# Substitutions in a nanobody modelled against flagellar protein FliS

The target was FliS, a bacterial chaperone that assists the export of flagellin. The site was a mostly helical surface with many acidic side chains, interspersed with tyrosines, arginines and small polar residues.

Target sequence: MSINSMGYEAYRKTQIQTADQGSLILMCYDGAINSLKKAREAQQEHDYQTRAHALGKAQNILWELTNSLNHSAGEIADNLESLYNYMIRRIVDAGYHNSIEPIDEVISYLQELKGSWEQIIKKSS

Starting nanobody (VHH): QVQLQESGGGLVQAGGSLRLSCAASGYTSNFIKMGWYRQAPGKEREFVAAIMSDSNTLYADSVKGRFTISRDNAKNTVYLQMNSLKPEDTAVYYCAALSVRYSEEYEYWGQGTQVTVSS

In silico complex, binder last:
């Protein structure tokens, strides 16, 4: 089997398992929120290894969301990129300063954006 | 230009209360966060409280239960009600606001208002 066939198979399998672009976006938001909540809990328990891992996961999810933006969609994509980059910087700041406030700030933005995405996806379907 | 104007600072006895106000003017419709920071002499500026665009509030542990942040959207004004004040709350209090647009973030800061809590 060629490398291209393996790549095609991986794409098809991933698409079938997560079938809906909108569903994938919402899963990313939930994943980031849950990782940030895990990081907050770990900090309260002084489990800094779990905290660092959880912050890193949230950062990676935001990076994937940023990289998936279609900038030919105009100003909304640019504004969303700016917000995602700011969130990543707040997560980094939380890790560096052992701070909870930036974690709760990013959760708040993600929860608001999730509601907005649910409306957009509903209209598109 | 965005401008932030603090008021309500002053001298107060320990156990007393003050209410700080921060009026925002200019292009204010895209703030995602407004809040308060403070800086005591010889110390770094520290977070006090913030109110988010969804009205969720955040507080530093040192002020939880004593301070309350609120907002009047019609006046573009944020308030900090400070109760049970301690000498350790003595600082210059700065209002700050954040907007995100055009692939950039913009932080806006007031000039600060002095709060002095005497024992």
């Amino acid at each position: 089997m060629s490398i291209n066939s393996m790549g095609y198979e991986a794409y098809r399998k991933t698409q079938i398992q997560t079938a809906d672009q909108g569903s994938l976006i919402l899963m990313c938001y939930d994943g980031a929120i849950n990782s940030l909540k895990k990081a907050r809990e770990a900090q309260q328990e002084h489990d800094y290894q779990t905290r660092a891992h959880a912050l890193g996961k949230a950062q990676n999810i935001l990076w994937e969301l940023t990289n998936s933006l279609n900038h030919s969609a105009g100003e909304i994509a640019d504004n969303l990129e700016s917000l995602y980059n700011y969130m990543i910087r707040r997560i980094v700041d939380a890790g560096y300063h052992n701070s909870i406030e930036p974690i709760d700030e990013v959760i708040s933005y993600l929860q608001e954006l999730k509601g907005s995405w649910e409306q957009i996806i509903k209209k598109s379907s | 230009q965005v401008q932030l104007q603090e008021s309500g600072g002053g001298l107060v006895q320990a156990g007393g209360s003050l209410r700080l106000s921060c009026a925002a003017s200019g292009y204010t419709s895209n703030f995602i966060k407004m809040g308060w920071y403070r800086q005591a002499p010889g110390k770094e500026r520290e977070f006090v409280a913030a109110i988010m665009s969804d009205s969720n509030t955040l507080y530093a542990d040192s002020v939880k239960g004593r301070f309350t942040i609120s907002r009047d959207n019609a006046k573009n004004t944020v308030y900090l009600q400070m109760n049970s004040l301690k000498p350790e709350d003595t600082a210059v209090y700065y209002c700050a606001a954040l907007s995100v647009r055009y692939s950039e973030e913009y932080e806006y800061w007031g000039q600060g208002t002095q709060v002095t809590v005497s024992s």

All structures and effects described here came from computation, and none was measured experimentally. Each design was made from, and compared with, the best design so far, called the template. Numbering is sequential along each chain and follows no antibody scheme.

In the starting model, the binder's Ile32, Lys33, Leu98 and Glu105 gathered around target Tyr86. CDR2 lay along the target helix running from Asp104 to Glu112, while CDR3 reached target Ser82 and Arg89.

## 1. Val100Ser

Val100Ser, in CDR3, greatly reduced predicted binding. The valine had rested against target Ser82, whereas the serine variant could not be placed reliably on the target. Serine is smaller and more polar, so a loss of nonpolar packing was a plausible cause.

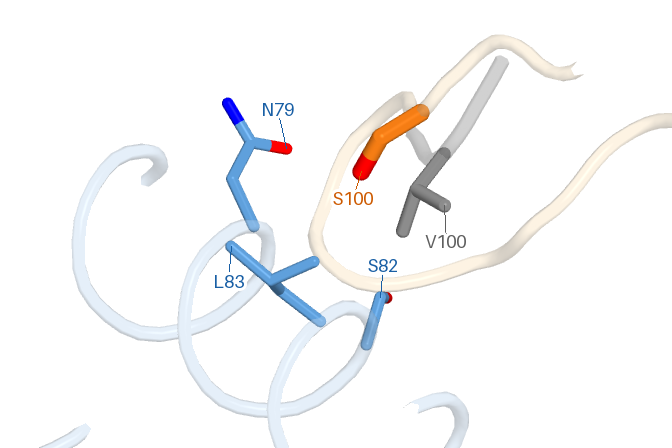
Val100Ser laid onto the template's pose, with the old side chain in gray, the new one in orange and target Asn79, Ser82 and Leu83 in blue. Throughout, dashed lines are the polar contacts of just the one model drawn; the text counts only contacts that most of the models share.

## 2. Val100His

Val100His ranked far worse than the template. No dependable complex emerged to show what replaced the valine's contact with target Ser82. The imidazole ring may have been too bulky or too polar for this position.

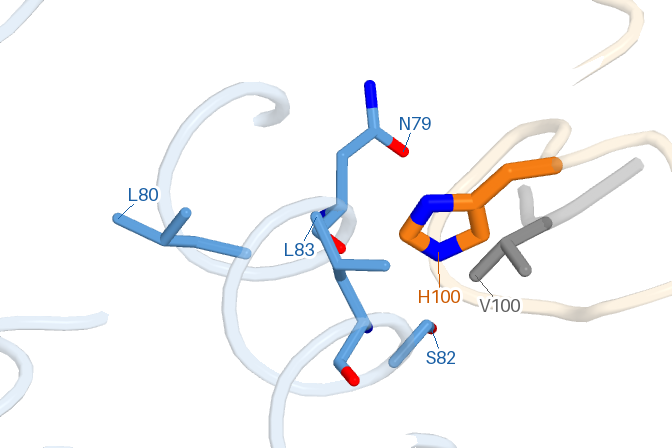
Val100His laid onto the template's pose, with target Asn79, Leu80, Ser82 and Leu83.

## 3. Glu105Phe

The predicted effect of Glu105Phe, in the binder's CDR3, was strongly negative. The glutamate had lain against target Tyr86 and formed a salt bridge with target Arg89. Phenylalanine cannot supply that charge pairing, which may explain why the variant's placement was uncertain.

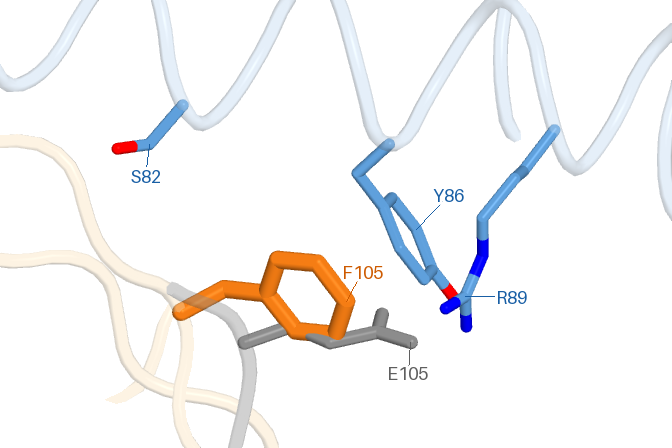
Glu105Phe with target Ser82, Tyr86 and Arg89.

## 4. Met52Leu/Tyr102Arg

With Met52Leu/Tyr102Arg, computed binding went up sharply, and this design became the template. In CDR2, Leu52 kept the methionine's contacts with target Glu105 and Tyr109. In CDR3, Tyr102 had only grazed target Glu75, Asn79 and Ser82, whereas Arg102 made a backbone hydrogen bond to Asn79.

Leucine is less flexible than methionine, and a positive charge should suit the nearby target Glu75 and Asp78. Either could have helped, but their contributions were not separated.

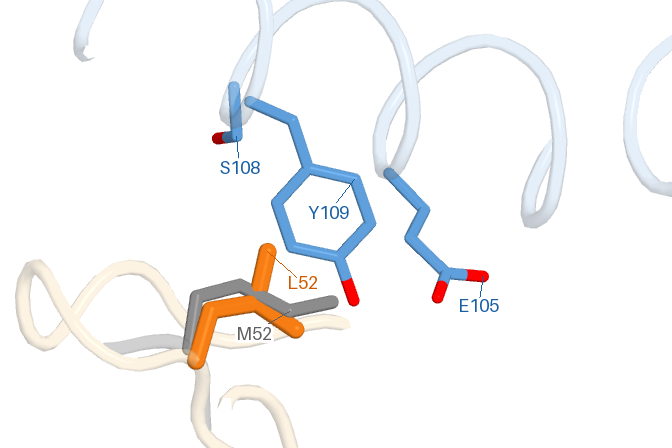
Met52Leu with target Glu105, Ser108 and Tyr109.

## 5. Glu104Gly

Glu104Gly, in CDR3, improved predicted binding and was carried forward. Both residues made only marginal contact with target Ser82, but their neighbours in the loop changed. Binder Arg101 and Arg102 gained backbone hydrogen bonds to Ser82 as binder Ser103 lost its own, and Arg102 settled against target Asp78. Glycine may have let the loop adopt a better fit, while also removing a negative charge near an acidic surface.

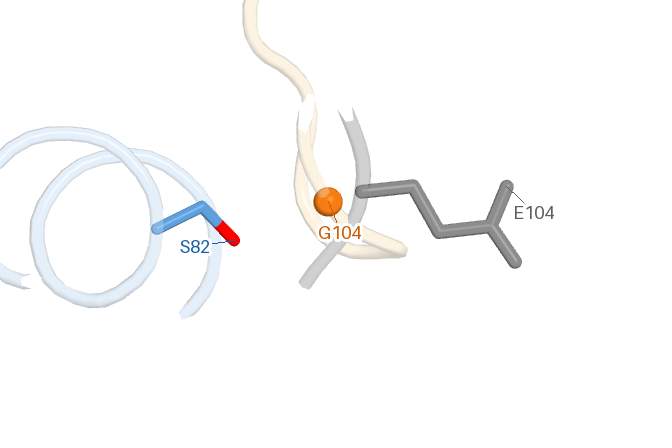
Glu104Gly with target Ser82.

## 6. Leu52Phe

Leu52Phe was predicted to be harmful, so leucine was retained. The ring kept the contacts with target Glu105 and Tyr109 and also reached Ser108. Elsewhere, binder Ile32 lost its packing with target Tyr86, binder Leu58 its packing with target Glu105, and binder Asp54 its hydrogen bond to target Ser108. The larger side chain apparently gained contact at its neighbours' expense.

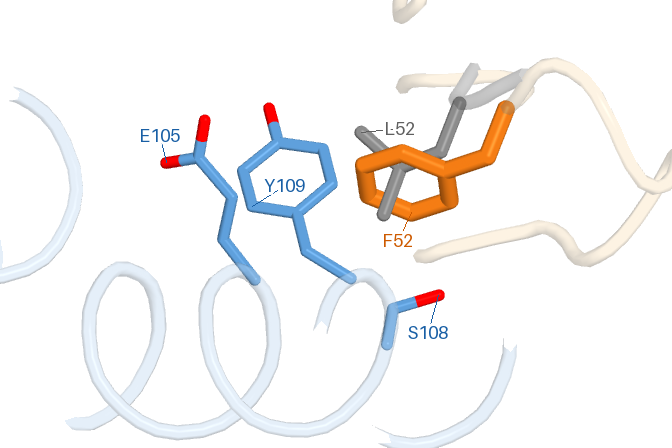
Leu52Phe with target Glu105, Ser108 and Tyr109.

## 7. Val100Thr

Computed binding went down steeply with Val100Thr. The template's valine sat against target Ser82 and Leu83, but the variant had no well-defined binding mode. Threonine has nearly the same shape, with a hydroxyl in place of a methyl group. Taken with the serine and histidine designs, this suggested that the position needed nonpolar character.

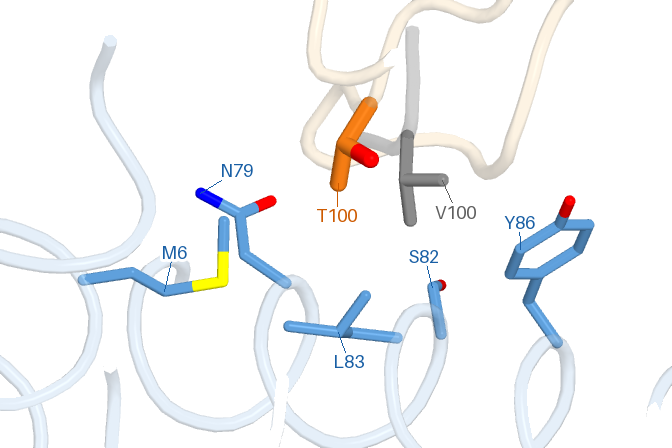
Val100Thr laid onto the template's pose, with target Met6, Asn79, Ser82, Leu83 and Tyr86.

## 8. Lys33Arg

Lys33Arg, in CDR1, left predicted binding essentially unchanged and was not adopted. The lysine had hydrogen-bonded to target Tyr86 and both packed against and formed a salt bridge with target Glu105. Arginine preserved the Glu105 interactions and added a salt bridge to target Glu101, but gave up the hydrogen bond. Binder Arg102 also lost a salt bridge with target Glu75. Lysine and arginine alike lay near the positive target Arg90, and the gains and losses appeared to cancel.

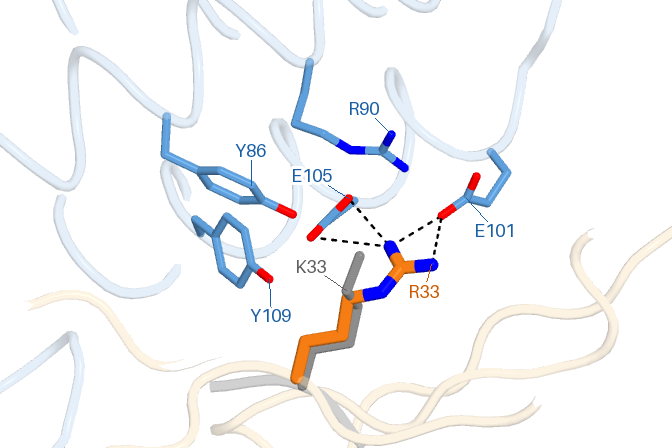
Lys33Arg with target Tyr86, Arg90, Glu101, Glu105 and Tyr109.

## 9. Ser53Lys/Arg101His

The Ser53Lys/Arg101His design ranked far worse. In the template, Ser53 of CDR2 hydrogen-bonded to target Glu112, and Arg101 of CDR3 made a backbone hydrogen bond to target Ser82. The new complex was too uncertain for contacts to be assigned. Lysine may have been too long to replace serine, or histidine may have disturbed CDR3, but neither was tested alone.

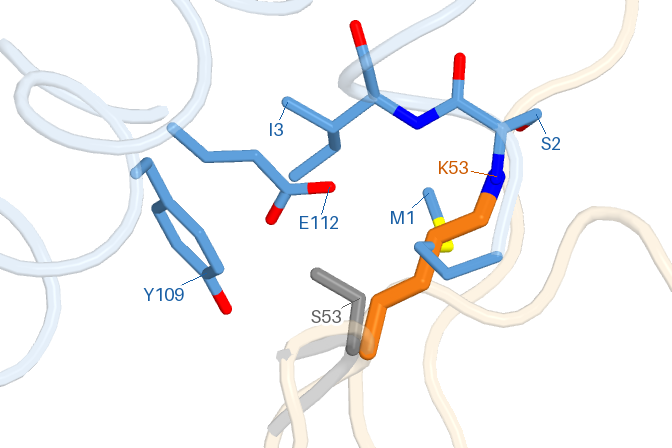
Ser53Lys laid onto the template's pose, with target Met1, Ser2, Ile3, Tyr109 and Glu112.

## 10. Ser103Gly

Ser103Gly, in CDR3, was predicted to be helpful and entered the template. Like the serine, Gly103 merely brushed target Ser82. Binder Asp54 lost its hydrogen bond to target Ser108, and binder Arg102 lost its salt bridge to target Glu75 and its backbone hydrogen bond to Ser82. The contacts therefore did not explain the gain, although glycine may have eased strain in the loop.

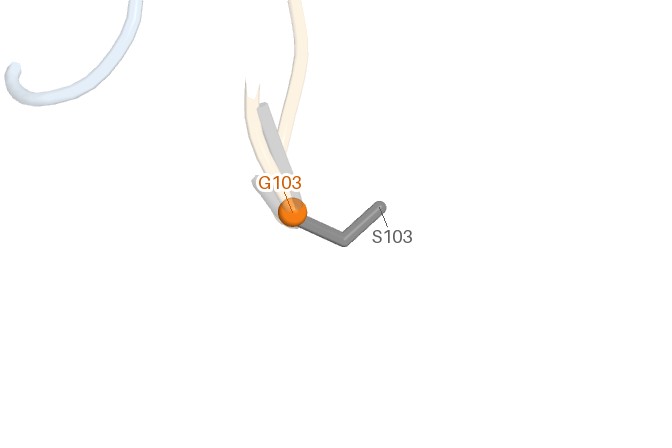
Ser103Gly, with no target residue near enough to be drawn.

## 11. Ser53Lys/Glu105Asp

Ser53Lys/Glu105Asp had a large negative predicted effect. Binder Ser53 had bonded to target Glu112, and binder Glu105 had engaged target Tyr86 and Arg89, but the variant found no convincing position. Aspartate keeps the charge with less reach, which could have mattered. However, Ser53Lys was shared with design 9 and might have accounted for both results.

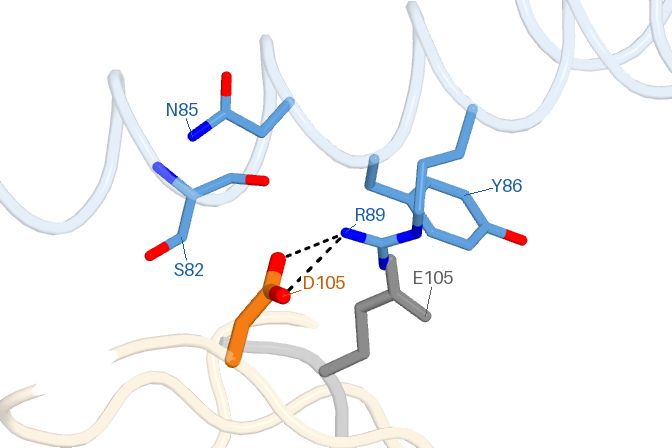
Glu105Asp with target Ser82, Asn85, Tyr86 and Arg89.

## 12. Lys33Asp/Arg101Lys

Predicted binding was severely reduced by Lys33Asp/Arg101Lys. The substitutions altered the residues linking CDR1 to target Tyr86 and Glu105, and CDR3 to target Ser82, and left no trustworthy model of the complex. The charge reversal was the likelier cause, since it would turn a salt bridge with target Glu105 into a repulsion, but a role for Arg101Lys could not be excluded.

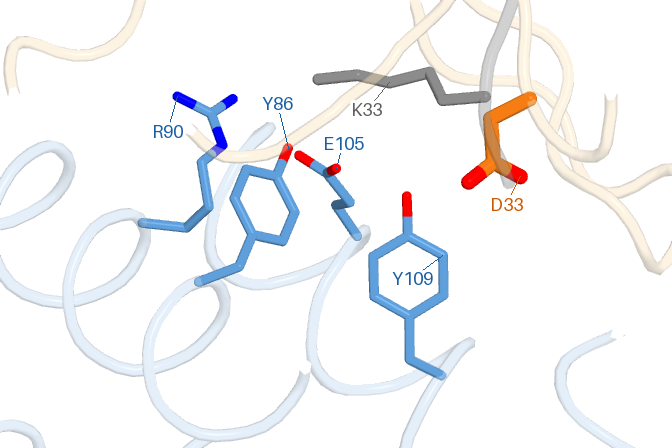
Lys33Asp laid onto the template's pose, with target Tyr86, Arg90, Glu105 and Tyr109.

## 13. Ser53Phe

Ser53Phe was predicted to be very harmful. The serine's hydrogen bond to target Glu112 gave way to packing against target Ile3, Asn79 and Leu80, and binder Asp54 no longer sat near the like charge of Glu112. These different partners suggested that the binder had shifted, perhaps because the ring did not fit where serine had been.

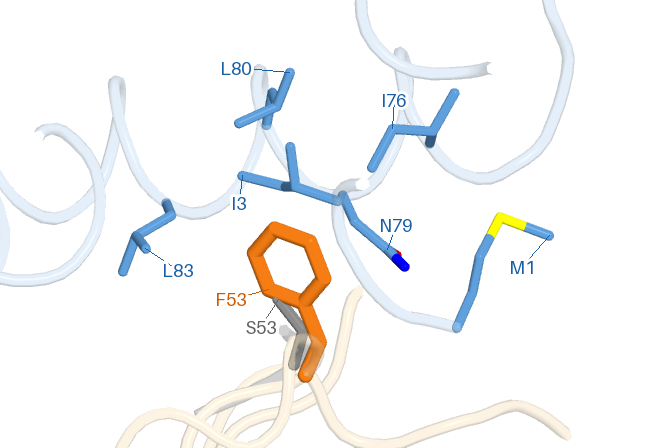
Ser53Phe, with the template laid onto the new pose, beside target Met1, Ile3, Ile76, Asn79, Leu80 and Leu83.

## 14. Lys33His

With Lys33His, computed binding went down markedly. The lysine had tied CDR1 to target Tyr86 and Glu105, and without it the binder's orientation was unresolved. Histidine is shorter and mostly neutral. Given that arginine was tolerated and the aspartate-containing design ranked poorly, a long, positive side chain appeared important here.

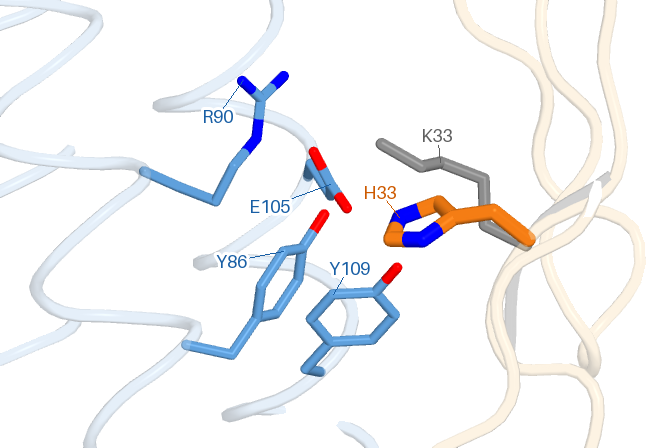
Lys33His laid onto the template's pose, with target Tyr86, Arg90, Glu105 and Tyr109.

## 15. Leu58Tyr/Arg102Leu

Leu58Tyr/Arg102Leu ranked much worse than the template. Leu58, in CDR2, had lain against target Asp104 and Glu105. Binder Arg102 had contacted target Glu75, paired with Asp78 in a salt bridge and made a backbone hydrogen bond to Asn79. The variant yielded no reliable interface. Lost charge at position 102, added bulk at position 58, or both could have been responsible.

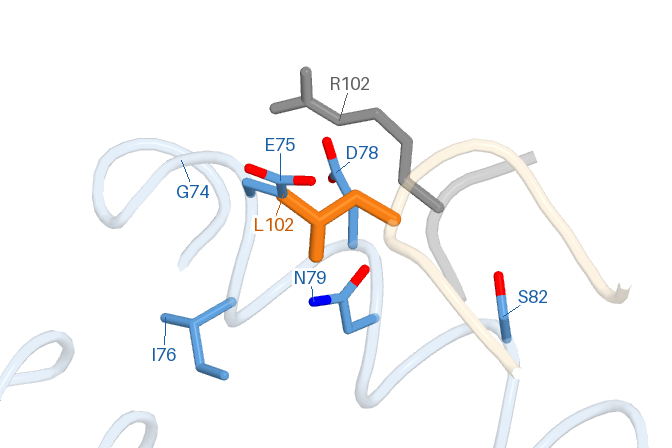
Arg102Leu laid onto the template's pose, with target residues including Glu75, Asp78, Asn79 and Ser82.

## 16. Glu107Leu

Glu107Leu, in CDR3, was predicted to be harmless but offered no clear gain, so the template was kept. Neither side chain made a persistent contact with the target, which probably explained why so different a residue was tolerated.

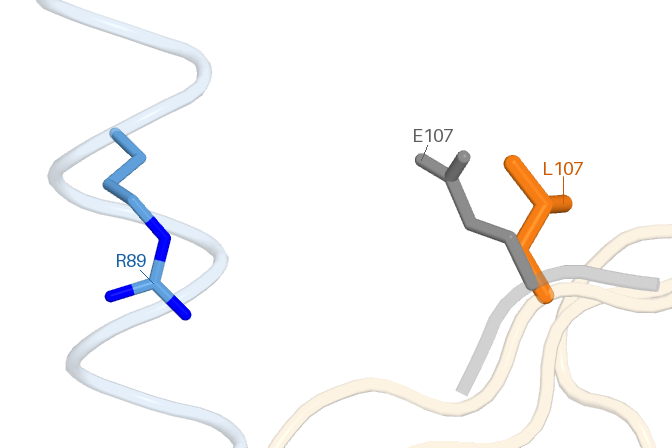
Glu107Leu with target Arg89.

## Final design and interface preferences

Design 10 was the best overall and ranked far better than the start. It carried Met52Leu/Tyr102Arg/Ser103Gly/Glu104Gly.

Final sequence: QVQLQESGGGLVQAGGSLRLSCAASGYTSNFIKMGWYRQAPGKEREFVAAILSDSNTLYADSVKGRFTISRDNAKNTVYLQMNSLKPEDTAVYYCAALSVRRGGEYEYWGQGTQVTVSS

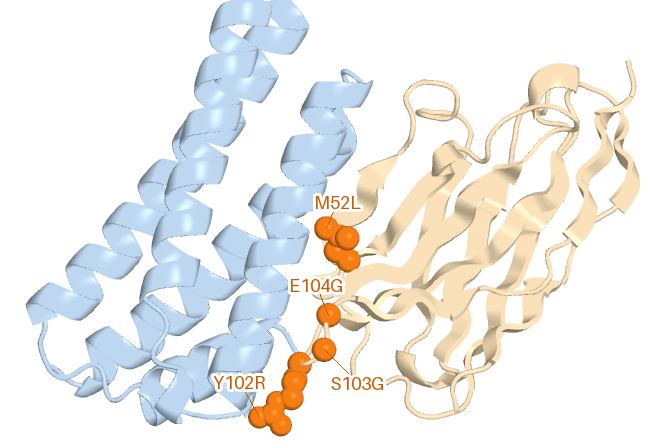
The whole final complex, with the target in pale blue, the binder in pale orange and the side chains that differ from the start as orange spheres.

The predictions favored a nonpolar centre, with binder Ile32, Leu98 and Val100 against target Tyr86, bordered by complementary charges. These were a long, positive residue at binder position 33 facing target Glu105, a glutamate at binder position 105 facing target Arg89, and probably an arginine at position 102 beside target Asp78. In CDR2 they favored a medium-sized aliphatic residue at position 52 against target Tyr109, and a small hydrogen-bond donor at position 53 for target Glu112. Glycine was preferred at binder positions 103 and 104, where backbone freedom seemed to matter more than direct contact.

The substitutions to avoid, according to the models, were polar residues at binder position 100, loss of the charge at position 33 or 105, and bulky rings at position 52 or 53.